Biochemist: The target is a DUF493 family protein from Victivallis, and the binder is a nanobody.
Target sequence: MAKQIDPQKQELRFPVDWEFRVIVETAKAEAARPALAAVLEKYEQPPLLHNGLNSSSGRYQTFKAPATLISREMMEALAADLAAVEGVKFVL
Starting nanobody, numbered straight along the chain shown: DVQLVESGGGLVQPGGSLRLSCAASESFFSRYQMAWYRQGPGEQRELVAVITSKGETDYADSVKGRFTISRDNAKNMVYLLMSNLRPEDTAVYYCNRSPDGPWGQGTQVTVSS

Modelled complex:
């Protein structure tokens, strides 16, 4: 399970708009997209993922998942559920 | 297109109060967290207040204790009661469920002596 180590998240004041960056293996990205959207829906966020930059090798694909976070507990729980989706390497 | 309509803005003196309303044409409000944002002159849009589908709320530090977000899920309405208004609260106010939009026209609040 990917973990957050972004120092800016440690200094966040809530509530805050955040954009999770979810890095997935390209081979699993098609299946991961609806699973990631379902995680967003669980937390009352729009189930809308935007494409981000892919790696130059094409091995990884980035999804962008905006969310409005009301607490650090919500941020951590949502990040953990995103990271648990098969094929996800990192959640930033 | 735009499914959210903000209203209730106007010109008010410092220390005054206004209640903003956000109406949706769809019932998606009742299921989702909703938020108010504002954008002042020359500023970036900022999150002001948020309310969950169950009524849990949180506020930006700059408005805490002065603003109250509420919702009426039966009417698909979200409100922002603004009290003790200050000139720095002058902005166009928007409601939304997503920080990326789409954004409506908003409602102008002007606090001026």
């Amino acid at each position: 399970m990917a973990k957050q180590i972004d120092p800016q998240k440690q200094e966040l004041r809530f509530p805050v708009d955040w954009e999770f960056r979810v890095i997935v293996e390209t081979a699993k990205a098609e299946a991961a997209r609806p699973a990631l959207a379902a995680v967003l829906e669980k937390y009352e966020q729009p189930p809308l993922l935007h494409n981000g930059l892919n790696s130059s090798s094409g091995r990884y694909q980035t999804f962008k998942a905006p969310a409005t976070l009301i607490s650090r507990e919500m941020m951590e729980a949502l990040a953990a559920d995103l990271a648990a989706v098969e094929g996800v390497k990192f959640v930033l | 297109d735009v499914q959210l309509v903000e209203s209730g803005g106007g010109l008010v003196q410092p220390g005054g109060s206004l209640r903003l309303s956000c109406a949706a044409s769809e019932s998606f409000f009742s299921r989702y967290q909703m938020a108010w944002y504002r954008q002042g002159p020359g500023e970036q849009r900022e999150l002001v207040a948020v309310i969950t589908s169950k009524g849990e709320t949180d506020y930006a530090d700059s408005v805490k204790g002065r603003f109250t977000i509420s919702r009426d899920n039966a009417k698909n309405m979200v409100y922002l009661l603004m009290s003790n208004l200050r000139p720095e609260d002058t902005a166009v106010y928007y409601c939304n469920r997503s920080p990326d939009g789409p954004w409506g026209q908003g409602t102008q609040v002007t606090v001026s002596s």
All structures and binding effects discussed here are computed, not measured, so none of them should be taken as experimental results. Start with CDR2 and the change T to D at position 52. T52 makes only light contact with the target's E44 and I70. What does an acid do there?

Structural biologist: The variant is predicted to bind far worse, so the working design stays as it is. The model doesn't settle on a binding arrangement, which leaves no new contacts to read. A likely reason is charge: D52 would put a negative side chain near E44, which is also negative.

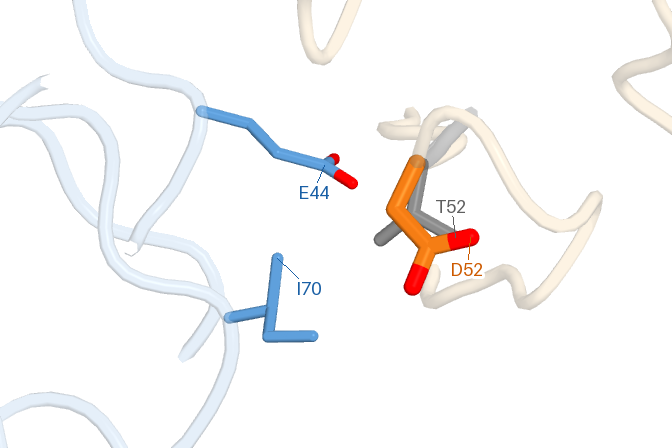
T to D at position 52, with the old side chain in gray, the new one in orange and the target's E44 and I70 in blue. Only one of the repeated predictions is pictured each time, with dashes for its possible hydrogen bonds; the text follows the consensus of the predictions, so the two can differ.

Biochemist: Keep the same position, but change T to Y. That swaps a small side chain for a large aromatic one with no charge, beside the same E44 and I70.

Structural biologist: This change is also predicted to be strongly harmful, and the working design keeps T52. Again no dependable pose emerges. Charge can't be the explanation this time, so size is the better guess: the bulky ring may not fit where T52 only grazes the target.

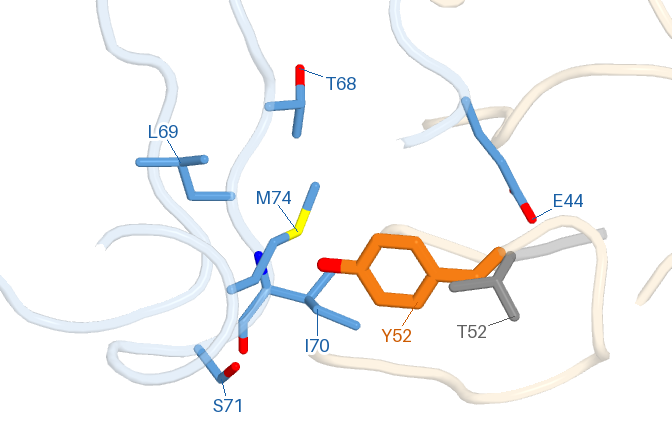
T to Y at position 52, laid onto the earlier design's pose, with the target's E44, T68, L69, I70, S71 and M74.

Biochemist: Now CDR1, R to A at position 31. R31 forms a salt bridge with the target's E41. How much does the design depend on it?

Structural biologist: Heavily, according to the model. The variant comes out far behind in the prediction and is not carried forward. The model can't place it reliably, so no replacement contact can be named. Alanine has no charge to offer E41, and losing that attraction probably accounts for much of the drop.

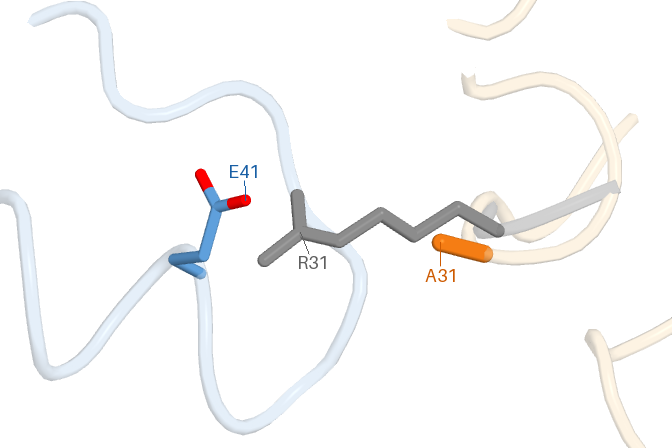
R to A at position 31, laid onto the earlier design's pose, with the target's E41.

Biochemist: Back in CDR2, S to D at position 53. S53 hydrogen-bonds to the target's E44 through both its backbone and its side chain. Aspartate is also small and polar, so could it stand in?

Structural biologist: It is predicted to be a poor substitute, with binding far worse, and S53 stays. The variant has no trustworthy pose. Serine is neutral and can sit comfortably beside a glutamate, whereas D53 would probably be repelled by E44.

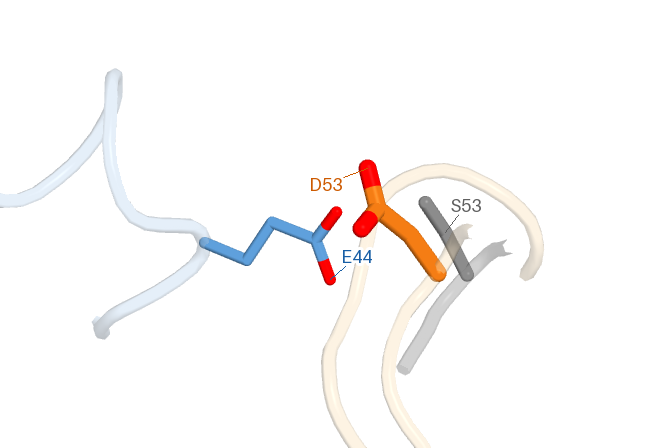
S to D at position 53, laid onto the earlier design's pose, with the target's E44.

Biochemist: Next, V to I at position 50, also in CDR2. V50 lies against the target's P15 and I70, and isoleucine is only slightly larger.

Structural biologist: The change is predicted to be harmless, neither gaining nor losing in any clear way, so the working design keeps V50. I50 still covers P15 and I70 and also reaches T68. Both side chains are greasy and similar in shape, which probably explains why the model hardly separates them.

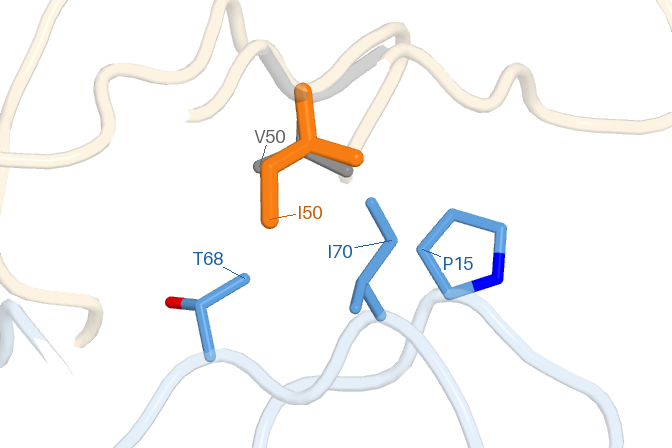
V to I at position 50, with the target's P15, T68 and I70.

Biochemist: In CDR3, take D to T at position 100. D100 hydrogen-bonds to the target's H50 and rests on P66, but it also sits near E19, another negative charge. Would a neutral residue be an improvement?

Structural biologist: No, the variant is predicted to bind worse, and D100 remains. The new pose is too uncertain to show what T100 touches. Relief from E19 evidently doesn't make up for what is lost. The acid's interaction with H50 may be the more valuable part.

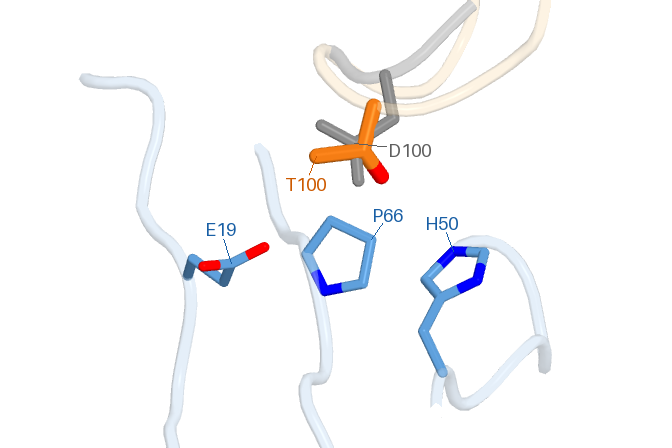
D to T at position 100, with the target's E19, H50 and P66.

Biochemist: Return to position 50, this time with V to Y. The starting point is the same V50, set against P15 and I70, but the new side chain is much larger and carries a hydroxyl.

Structural biologist: That one comes out behind in the prediction, and V50 stays in the working design. No clear binding arrangement is found. Since isoleucine is tolerated here, a greasy side chain of modest size seems to suit the spot, and tyrosine is probably too big.

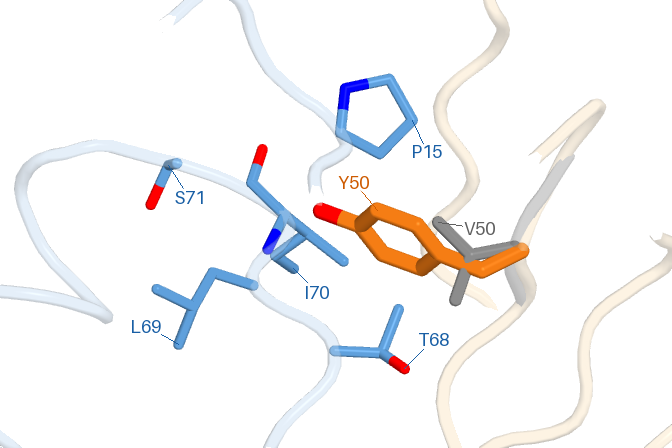
V to Y at position 50, laid onto the earlier design's pose, with the target's P15, T68, L69, I70 and S71.

Biochemist: Now P to R at position 99 in CDR3. P99 rests on the target's D17 and P66. The change gives up a rigid, nonpolar residue for a long, positively charged one.

Structural biologist: It is predicted to be very helpful, and R99 is carried forward. R99 stays against D17 but no longer touches P66. Elsewhere, the binder's Y32 now reaches Q45, P46 and P47, while R31 loses its salt bridge with E41 and Y37 loses a hydrogen bond to T68. The likeliest gain is a positive charge placed beside the negative D17.

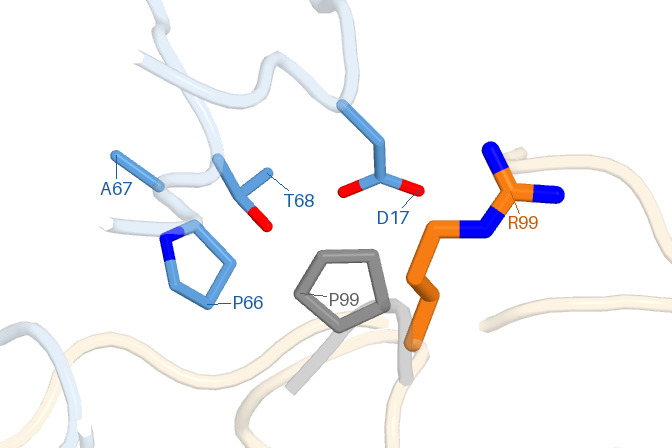
P to R at position 99, with the target's D17, P66, A67 and T68.

Biochemist: With R99 in place, consider Q to A at position 33 in CDR1. The backbone of Q33 hydrogen-bonds to E44, including E44's own backbone, and its side chain hydrogen-bonds to the backbone of T68. Alanine keeps a backbone but loses the amide.

Structural biologist: The variant is predicted to bind far worse, so Q33 stays. The model gives no firm pose, so we can't tell whether the backbone bonds survive. What alanine certainly can't supply is the side-chain hydrogen bond to T68, and that is the probable weakness.

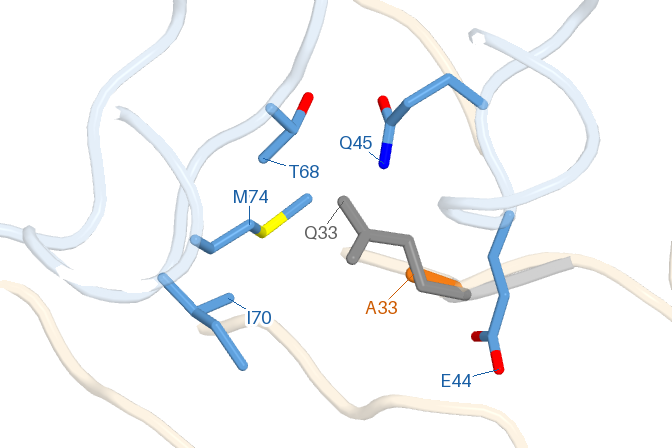
Q to A at position 33 in the design carrying R99, with the target's E44, Q45, T68, I70 and M74.

Biochemist: Next is G to D at position 101, near the end of CDR3. G101 has no lasting contact with the target. Does adding a negative charge matter?

Structural biologist: It is predicted to be helpful, and D101 joins R99 in the working design. The contacts don't really explain why. D101 only brushes P46 and L48, and Y32 gives up its contact with P47. I would record the gain and leave its cause open.

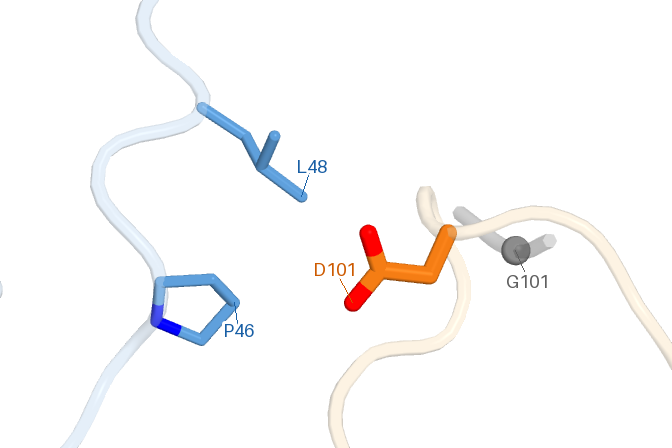
G to D at position 101, with the target's P46 and L48.

Biochemist: Then let's repeat Q to A at position 33, now that D101 is present. Q33 makes the same bonds as before: backbone to E44, side chain to the backbone of T68.

Structural biologist: It still comes out behind in the prediction, and Q33 is kept. This time the contacts are readable. A33 retains the backbone hydrogen bonds to E44, and only the side-chain bond to T68 is gone. That fits the idea that the glutamine side chain contributes something of its own.

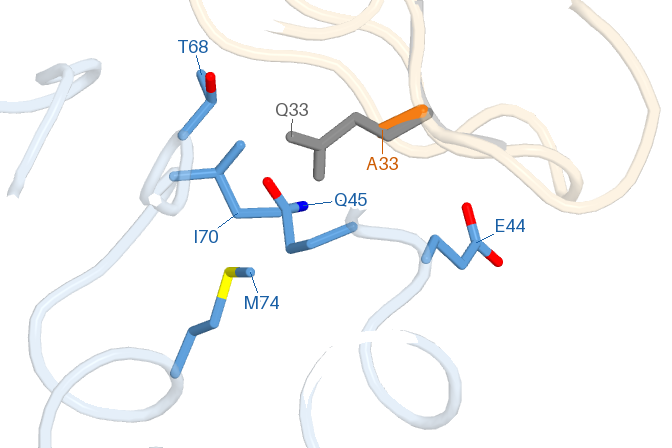
Q to A at position 33 in the design carrying R99 and D101, with the target's E44, Q45, T68, I70 and M74.

Biochemist: Beside it in CDR1, try Y to L at position 32. Y32 hydrogen-bonds to E41 and lies against E44, Q45 and P46. Leucine is still greasy, but it has neither ring nor hydroxyl.

Structural biologist: The change is predicted to be strongly harmful, and Y32 stays. No reliable pose is available for L32. Leucine can't make the hydrogen bond to E41, so grease alone is probably not enough at this position.

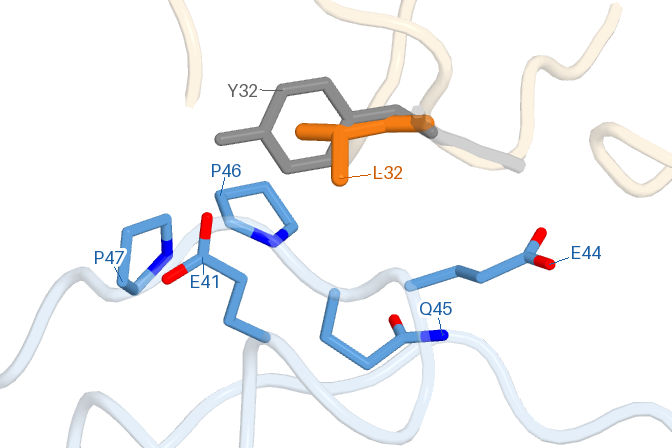
Y to L at position 32, with the target's E41, E44, Q45, P46 and P47.

Biochemist: In CDR3, what about S to Y at position 98? S98 is small and sits against the target's P46. Aromatic rings often pair well with prolines.

Structural biologist: Not here, as far as the model can tell: the variant is predicted to bind far worse, and S98 is retained. The model finds no convincing pose. A ring may like proline in general, but this one is much larger than serine and probably doesn't fit in the space available.

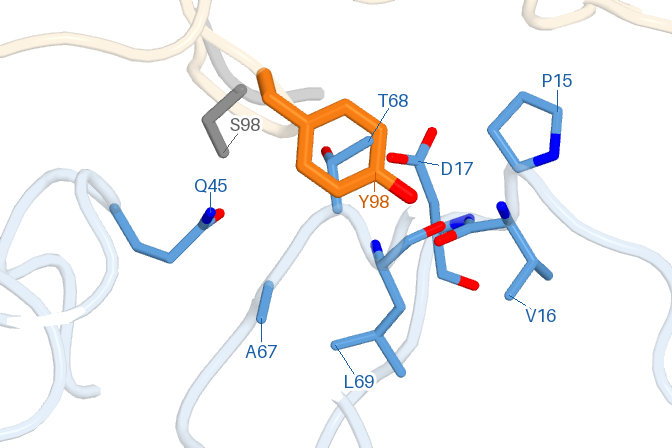
S to Y at position 98, laid onto the earlier design's pose, with the target's P15, V16, D17, Q45, A67, T68 and L69.

Biochemist: Go back to position 101 and change D to F. D101 only brushes P46 and L48, both nonpolar, so a large greasy residue might be expected to hold them better.

Structural biologist: The prediction goes firmly the other way, with binding far worse, and D101 stays. F101 finds no lasting contact of its own. Other contacts go too: Y32 with Q45, R97 with P46, and the backbone-to-backbone hydrogen bond between Q33 and E44. The big ring probably disturbs its surroundings rather than covering P46 and L48.

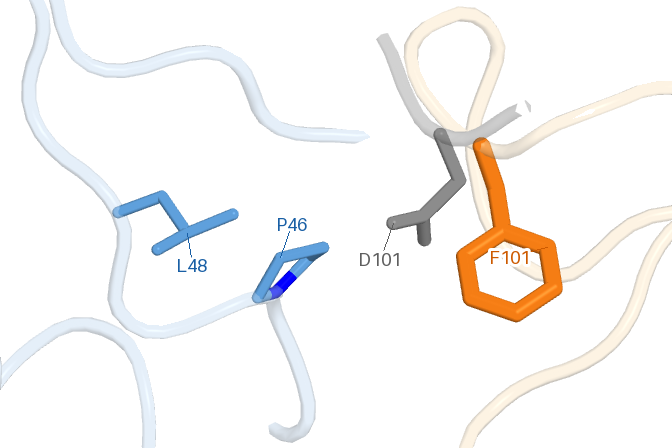
D to F at position 101, with the target's P46 and L48.

Biochemist: Now D to A at position 58, at the end of CDR2. D58 sits against the target's P15. Alanine removes the charge and shortens the side chain.

Structural biologist: This variant is predicted to bind better, and A58 is carried forward with R99 and D101. A58 keeps the contact with P15 and adds one with I70. Both neighbors are nonpolar, so a small uncharged side chain is probably a better match than an acid.

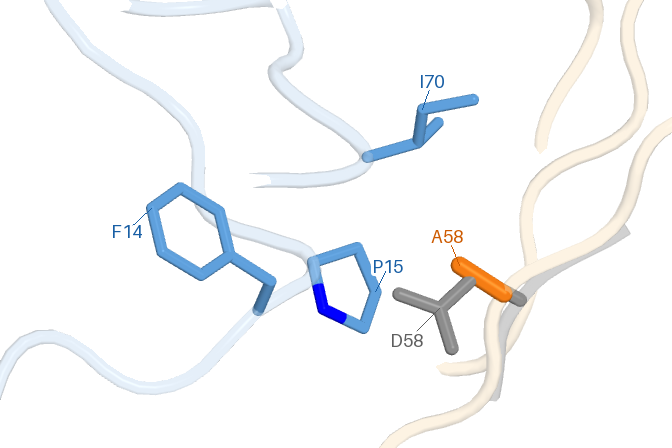
D to A at position 58, with the target's F14, P15 and I70.

Biochemist: Last, S to M at position 53. In the working design S53 still hydrogen-bonds to E44 through backbone and side chain. Methionine is longer, neutral and can't replace the side-chain bond.

Structural biologist: It is predicted to be harmless, with no real difference either way, so S53 stays. M53 keeps the backbone hydrogen bond and lies along E44. Y32 also regains P46, and Q33 gains a hydrogen bond to Q45. These new contacts may offset the lost one. Unlike aspartate, methionine brings no negative charge toward E44.

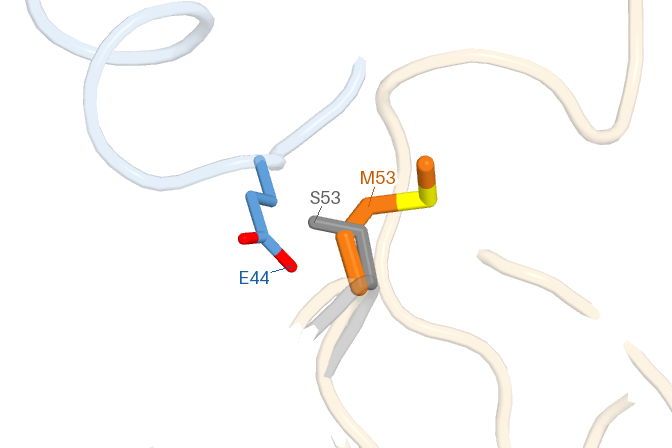
S to M at position 53, with the target's E44.

Biochemist: So which design finishes on top?

Structural biologist: The one with R99, D101 and A58, which is predicted to bind far better than the starting nanobody.
Final design: DVQLVESGGGLVQPGGSLRLSCAASESFFSRYQMAWYRQGPGEQRELVAVITSKGETAYADSVKGRFTISRDNAKNMVYLLMSNLRPEDTAVYYCNRSRDDPWGQGTQVTVSS

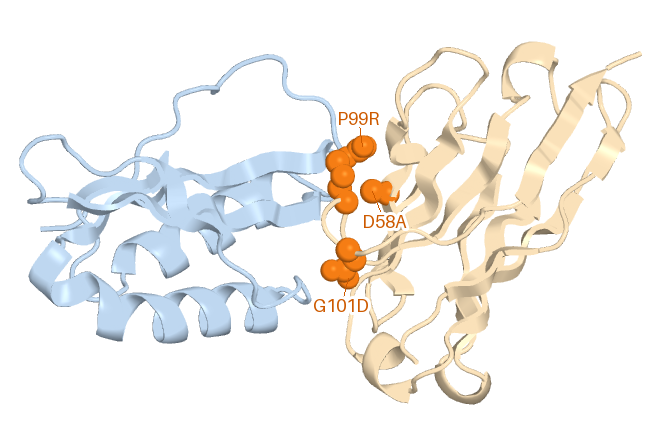
The whole final complex, target in pale blue and binder in pale orange, with the side chains that differ from the start as orange spheres.

Biochemist: What does this target want from a binder?

Structural biologist: The predictions favor matching its charges first. Its acids E41 and D17 call for positive partners: R31 forms a salt bridge with E41 in the final model, and R99 forms one with D17. Near E44, avoid acids. Aspartate is predicted to be strongly harmful at both 52 and 53, while serine and methionine do about equally well at 53. An acid is favored at 100, where D100 hydrogen-bonds to H50.

Biochemist: And the nonpolar patch?

Structural biologist: Around P15 and I70, the predictions favor modest, greasy side chains: valine or isoleucine at 50, and alanine rather than aspartate at 58. Large aromatics fare badly at 50, 52, 98 and 101, so bulk shouldn't be added just because a proline or leucine is nearby. Y32 is the aromatic to keep, since it also hydrogen-bonds to E41, and Q33 should keep its side chain for the backbone of T68.

Biochemist: Where should a reader stay cautious?

Structural biologist: At 101, aspartate is favored over glycine and phenylalanine, but the contacts don't show why. Some other contacts were never tested by a change, including L47 against P15, V16 and T68, Y37 with D17, and the salt bridge between the binder's D61 and the target's R13. They look worth preserving, but that is an inference from the model. Whether any of these designs truly binds remains unknown.